The target is the flagellar export chaperone FliS from the Bacteroidota/Chlorobiota group.

Target sequence: MKNPHLKYQQQTVMNASPMKIVVKLYDLAIQASWREDDKRLREILSTLIKGLNFDYEISGQLFSLYQYCQELSRKGEYQEIRELLEPLRDAWEQAANTHPVAVGQ

Starting minibinder sequence: NIEEKVGLNIIRSAHKTFLPDEKIEEFLEEIKDDLKNFDKMEKKFEKFLDEYYKKSKDKEKAERDKKKQKLLLFLSYKIFKLFFN

Computed backbone of the complex, before any changes:
Amino acid sequence: MKNPHLKYQQQTVMNASPMKIVVKLYDLAIQASWREDDKRLREILSTLIKGLNFDYEISGQLFSLYQYCQELSRKGEYQEIRELLEPLRDAWEQAANTHPVAVGQ
Amino acid sequence: NIEEKVGLNIIRSAHKTFLPDEKIEEFLEEIKDDLKNFDKMEKKFEKFLDEYYKKSKDKEKAERDKKKQKLLLFLSYKIFKLFFN
């Protein structure tokens, strides 16, 4: 990639643990849910789906959860999305603070 | 030990929006020795939820909340196990 803006983004992401990237995506999704921004929220959930590593057993369940959250977003059920994502966001963050290198998604 | 503390904190977070803090701590105390045995922990959780929602007036909401909490327990446990085999 030759775009200077994309290169800067890649350098920032490369310095962050993959777990912190997942936590950031959850934070952005939760933020979009408060703004009731359906398109942005579904785009972030699609990014989480694309980032799944199906070598891990949990990835099938996460895939179903993210798809369900996309459906909820289309229905405007943003509080239910937060009920599901906030606990998982906290779980990923606590894991990242203890084991900053591992990527389970 | 830090592994146990992280595991309990992850589970605590999974239920904050559904259960009062005192009920969450009651459940955590019951399962603190079962963090390496998901089947045992899950059976204890199902009994705990059945008792908590036994007198719920809105049975459909209670069933939806139990289902969400069971899913969140499963996912939280799997996240924990990614780092603490």

All structures here are generated by a model, and the effects on binding are predicted from them, not measured.

The first candidate swaps L to H at position 72, in the binder's fourth helix, and is predicted to bind far more weakly than the starting design, which serves as the baseline. L72 rests against the target's P87 and L88, a nonpolar patch on a helix. With histidine there, the binder cannot be placed reliably on the target, so there are no new contacts to read. A polar ring is probably a poor substitute for leucine on this surface. The baseline keeps L72.

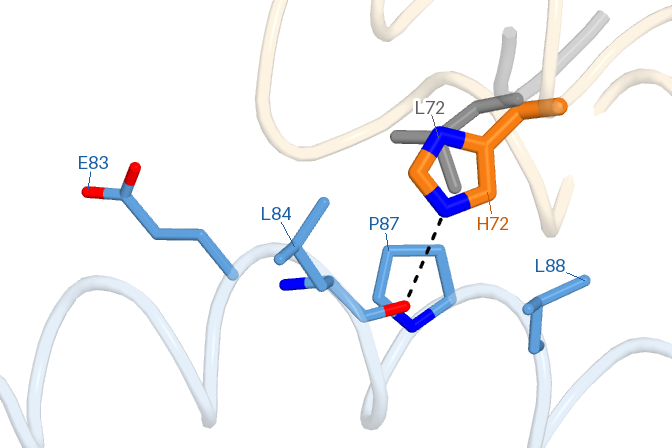
The swap of L to H at position 72, with the old side chain in gray, the new one in orange, and the target's E83, L84, P87 and L88 in blue. Only one of the repeated predictions is pictured each time, with dashes for its possible hydrogen bonds; the text follows the consensus of the predictions, so the two can differ.

Swapping L to V at position 75, one turn along the same helix, puts the candidate far behind in the prediction. Leucine reaches both I58 and L88 of the target, whereas the shorter valine reaches only L88. A new contact between the binder's L71 and the target's L65 does not make up the difference. The position seems to need a side chain that spans the gap between those target residues, so being hydrophobic is not enough. The swap is dropped.

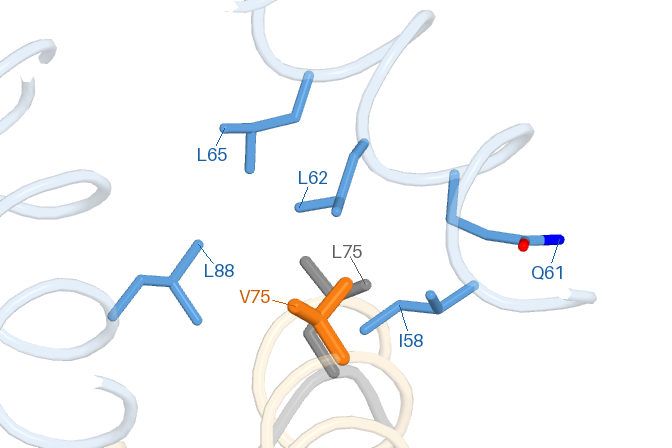
L to V at position 75, shown with the target's I58, Q61, L62, L65 and L88.

The next candidate combines I to V at position 79 with F to Q at position 84, both in helix 4, and is predicted to bind much more weakly. V79 still touches the target's A91 and W92, as isoleucine does, but has less bulk to fill the space. F84 lies against the target's H99, while Q84 finds no lasting partner. Looser packing at 79, the missing aromatic ring at 84, or both could be responsible. Neither swap is kept.

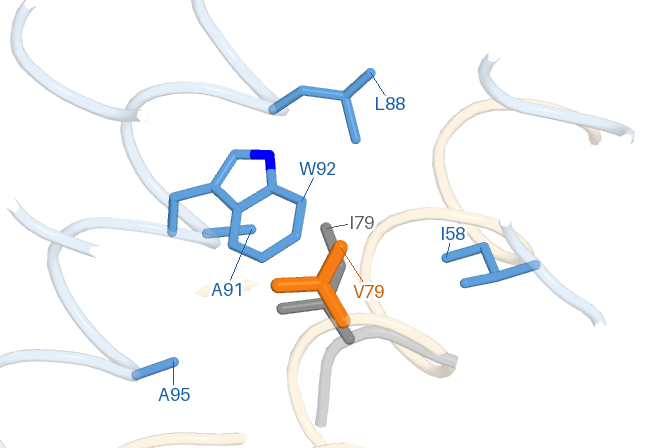
I to V at position 79, among target residues I58, L88, A91, W92 and A95.

With S to N at position 13, in the binder's first helix, the candidate comes out ahead in the prediction. Serine sits against the target's D90 and hydrogen-bonds to its Q94, while asparagine only grazes these two and the target's P87. The contacts at position 13 therefore do not explain the gain. Elsewhere, the binder's N9 gains a hydrogen bond to the target's Q94, and the binder's F83 reaches the target's A96, so the benefit may come from a small shift in how the binder sits. This candidate becomes the baseline.

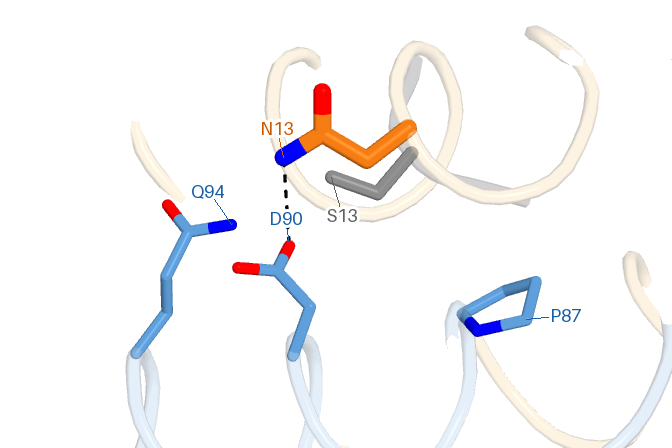
S to N at position 13, beside the target's P87, D90 and Q94.

Two swaps in helix 4, L to Y at position 72 and F to Y at position 83, together give much weaker predicted binding. In the baseline, L72 meets the target's L84, P87 and L88. F83 nestles among the target's M19, W92, A95, A96 and H99, with a backbone hydrogen bond to H99. The candidate has no dependable bound arrangement. Each tyrosine brings a hydroxyl to a largely nonpolar site, and the one at 72 adds considerable bulk, so either could be the cause. Both are discarded.

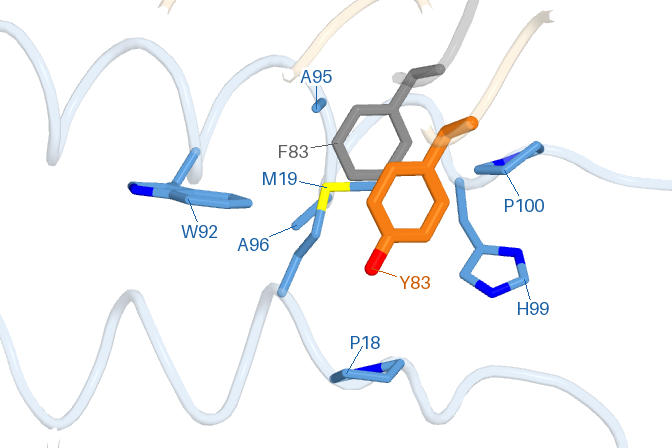
F to Y at position 83, with target residues P18, M19, W92, A95, A96, H99 and P100.

A candidate carrying I to L at position 10, in helix 1, and L to F at position 75, in helix 4, falls far behind in the prediction. L10 touches the target's A91 and Q94 just as isoleucine does. F75 keeps the target neighbours that leucine has in this baseline, I58, Q61, L62 and L88, and adds L65. However, the binder's V6, L82 and F83 lose touch with the target's T98, Y56 and A96, respectively. The larger ring may prop the interface apart, although an effect of L10 cannot be excluded. The baseline is unchanged.

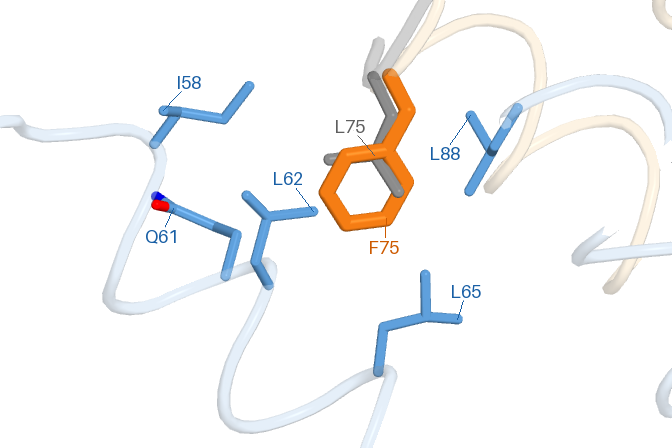
L to F at position 75, with I58, Q61, L62, L65 and L88 of the target.

On its own, F to L at position 83, near the end of helix 4, is predicted to make the design bind far more weakly. Leucine holds on to the target's A95 and H99, including the backbone hydrogen bond, but no longer reaches M19, W92 or A96. This suggests that the site needs the length and broad face of the phenyl ring, and that the backbone bond cannot compensate for an underfilled pocket. F83 stays.

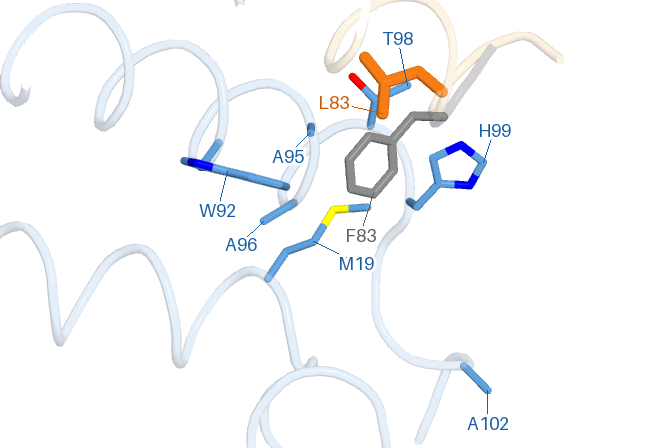
F to L at position 83, shown with the target's M19, W92, A95, A96, T98, H99 and A102.

The candidate with F to M at position 74, also in helix 4, is predicted to bind more tightly. Both side chains lean on the target's Q61, and the differences appear nearby. The binder's K78 now lies against that glutamine and hydrogen-bonds to it, and the binder's I79 gains contact with the target's L88. A slim, flexible methionine may suit this polar spot better than a rigid ring because it leaves its neighbours room to settle. M74 joins N13 in the baseline.

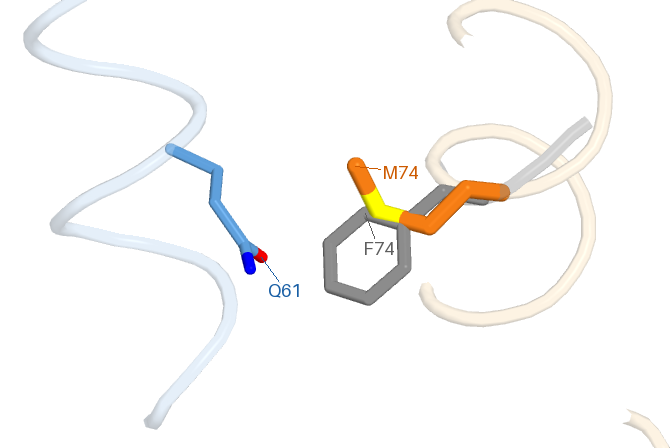
F to M at position 74, next to the target's Q61.

Pairing M to Y at position 74 with K to R at position 78, a helical turn apart, leaves the candidate behind in the prediction. Y74 still touches the target's Q61. R78 preserves lysine's salt bridge to the target's E57 and its contact with I58, but loses both the hydrogen bond and the packing with Q61. The binder's I79 also parts from the target's L88. The contacts that arrived with methionine are thus gone, which fits the idea that a ring at 74 hinders them, though arginine could equally be at fault. M74 and K78 remain.

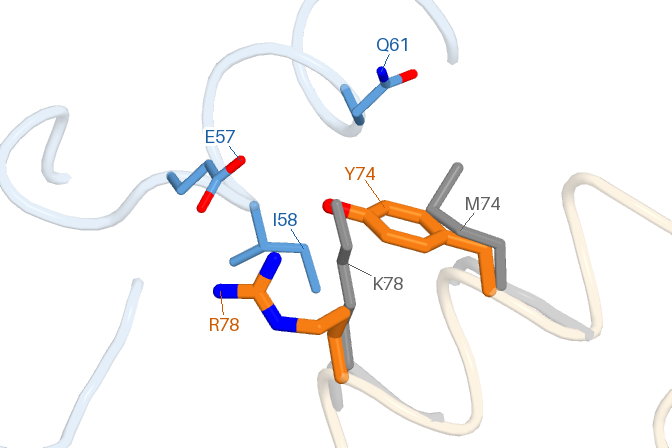
K to R at position 78 and M to Y at position 74, with the target's E57, I58 and Q61.

Swapping N to S at position 1, at the binder's N-terminus, and E to M at position 30, in helix 2, leaves predicted binding about the same. Neither position has a persistent contact with the target before or after. The binder's K78 loses its hydrogen bond and packing with the target's Q61 at no clear cost, a reason not to give that interaction too much weight. The swaps are not carried forward.

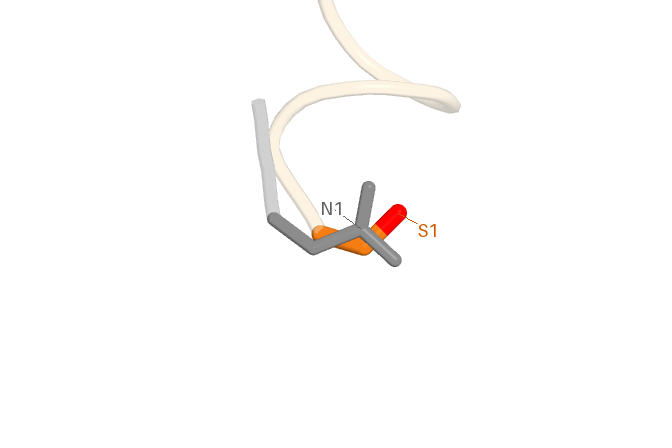
N to S at position 1, with no target residue near enough to be drawn.

Another candidate makes the swaps L to F at position 72 and F to Y at position 83, and it comes out far behind in the prediction. No trustworthy placement emerges to compare with the baseline, where L72 covers the target's L84, P87 and L88, and F83 sits among its M19, W92, A95 and A96. Phenylalanine is nonpolar, so any harm at 72 would more likely come from size or shape. Because Y83 is present again, though, neither swap can be blamed alone. The baseline stands.

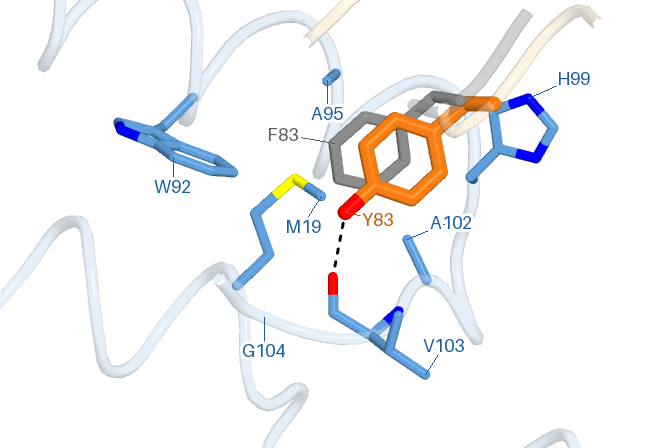
F to Y at position 83, with M19, W92, A95, H99, A102, V103 and G104 of the target.

With I to L at position 79, in helix 4, the design is predicted to bind much more weakly. Isoleucine contacts the target's L88, A91 and W92, and leucine trades L88 for I58. Elsewhere, the binder's L75 gains the target's Q61, but its L72 loses the target's L88, its V6 loses T98, and its K78 loses the hydrogen bond to Q61. Since the two side chains are isomers, the likely issue is shape: isoleucine branches nearer the backbone, and moving that branch appears to unsettle the surrounding fit. I79 is retained.

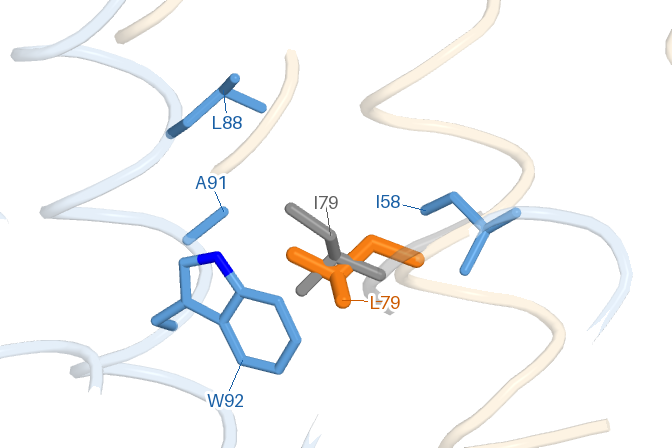
I to L at position 79, among the target's I58, L88, A91 and W92.

A swap of K to Q at position 68, earlier in helix 4, comes out behind in the prediction. Lysine forms salt bridges with the target's E80 and E83. Glutamine hydrogen-bonds to E80 and touches both it and the target's L84, but as a neutral residue it cannot form either bridge. This acidic patch appears to favor a positive charge over a merely polar partner, and the baseline keeps K68.

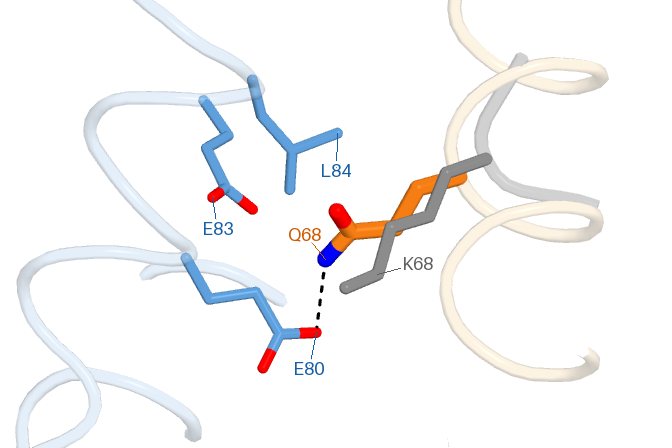
K to Q at position 68, near target residues E80, E83 and L84.

Combining L to Y at position 72 with L to M at position 75 gives a candidate predicted to bind far more weakly. In the baseline these helix 4 leucines share the target's L88, with L72 also covering its L84 and P87, and L75 its I58. Once both are replaced, the binder's position is too uncertain for contacts to be assigned. The result agrees with the other swaps at these positions in suggesting a close fit around leucine, but it does not separate the two effects. Both leucines stay.

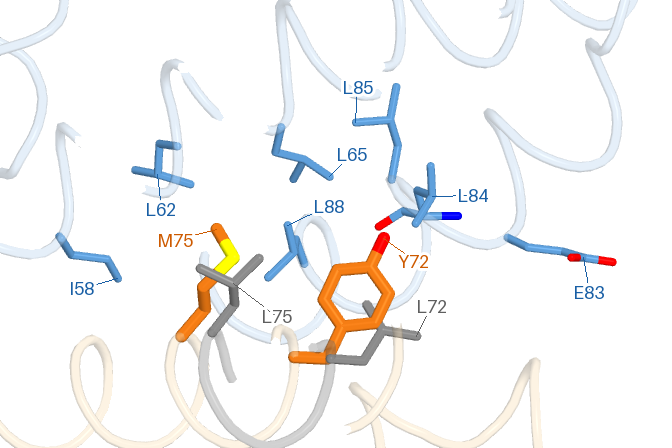
L to Y at position 72 and L to M at position 75, with the target's I58, L62, L65, E83, L84, L85 and L88.

The swap of N to S at position 13 restores the starting residue in helix 1, and the candidate is predicted to bind more weakly. In the current baseline, N13 touches the target's D90 and hydrogen-bonds to it. Serine stays against D90 but bonds to the target's Q94 instead. Meanwhile, the binder's N9 loses its own hydrogen bond to Q94, and the binder's I79 loses the target's L88. Asparagine may help by leaving that glutamine free for N9, a reading that fits the swap in both directions. N13 is kept.

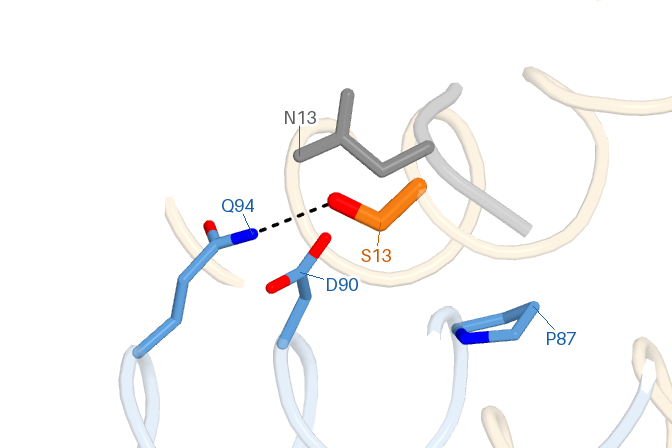
N to S at position 13, with P87, D90 and Q94 of the target.

A candidate with E to D at position 4 and G to L at position 7, both in helix 1, comes out ahead in the prediction. Neither position holds a steady contact with the target, before or after. The contact gained is in helix 4, where the binder's L82 now meets the target's I58, and it does not clearly explain the result. Leucine favors a helix much more than glycine does and might steady the binder's fold, but its effect cannot be separated from that of D4. Both swaps enter the baseline.

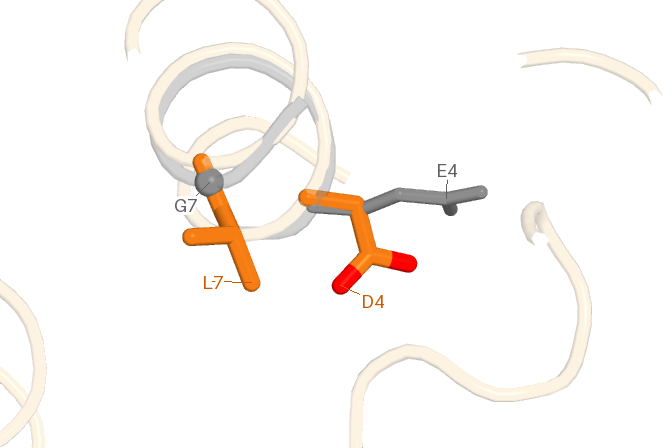
E to D at position 4 and G to L at position 7, with no target residue close enough to appear.

That candidate is the best design overall. It differs from the start by E to D at position 4, G to L at position 7, S to N at position 13 and F to M at position 74. It is predicted to bind far more tightly than the starting design, and its interface is modelled with confidence.

Final sequence: NIEDKVLLNIIRNAHKTFLPDEKIEEFLEEIKDDLKNFDKMEKKFEKFLDEYYKKSKDKEKAERDKKKQKLLLMLSYKIFKLFFN

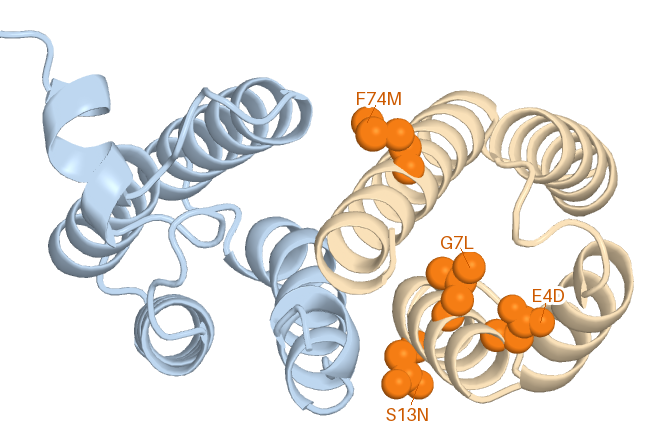
The whole final complex, with the target in pale blue, the binder in pale orange and the side chains that differ from the start as orange spheres.

Against this target, the predictions favor a closely fitted hydrophobic face on the binder's fourth helix. L72 covers the target's L84, P87 and L88, and L75 spans its I58 and L88. I79 fits against the target's L88, A91 and W92, while the ring of F83 fills the site formed by its M19, W92, A95 and A96. The binder's L82 and F84 extend this face, though neither is tested alone. Around it, the predictions favor a positive charge at 68 for the target's E80 and E83, and a flexible methionine over phenylalanine at 74, beside a K78 that pairs with the target's E57. On helix 1 they favor asparagine at 13 by the target's D90, with N9 bonding to the target's Q94, as well as the combination of D4 and L7 outside the contact surface.

The changes to avoid, by the same predictions, are a polar ring at 72, a shorter side chain at 75, shifted branching at 79, a smaller aliphatic residue at 83 and loss of the charge at 68. Phenylalanine or tyrosine at 72, phenylalanine or methionine at 75, valine at 79 and tyrosine at 83 also appear only in candidates that fall far behind, although always alongside a second swap. Every predicted gain comes from the edge of the interface or beyond it, with the central hydrophobic residues left as they are.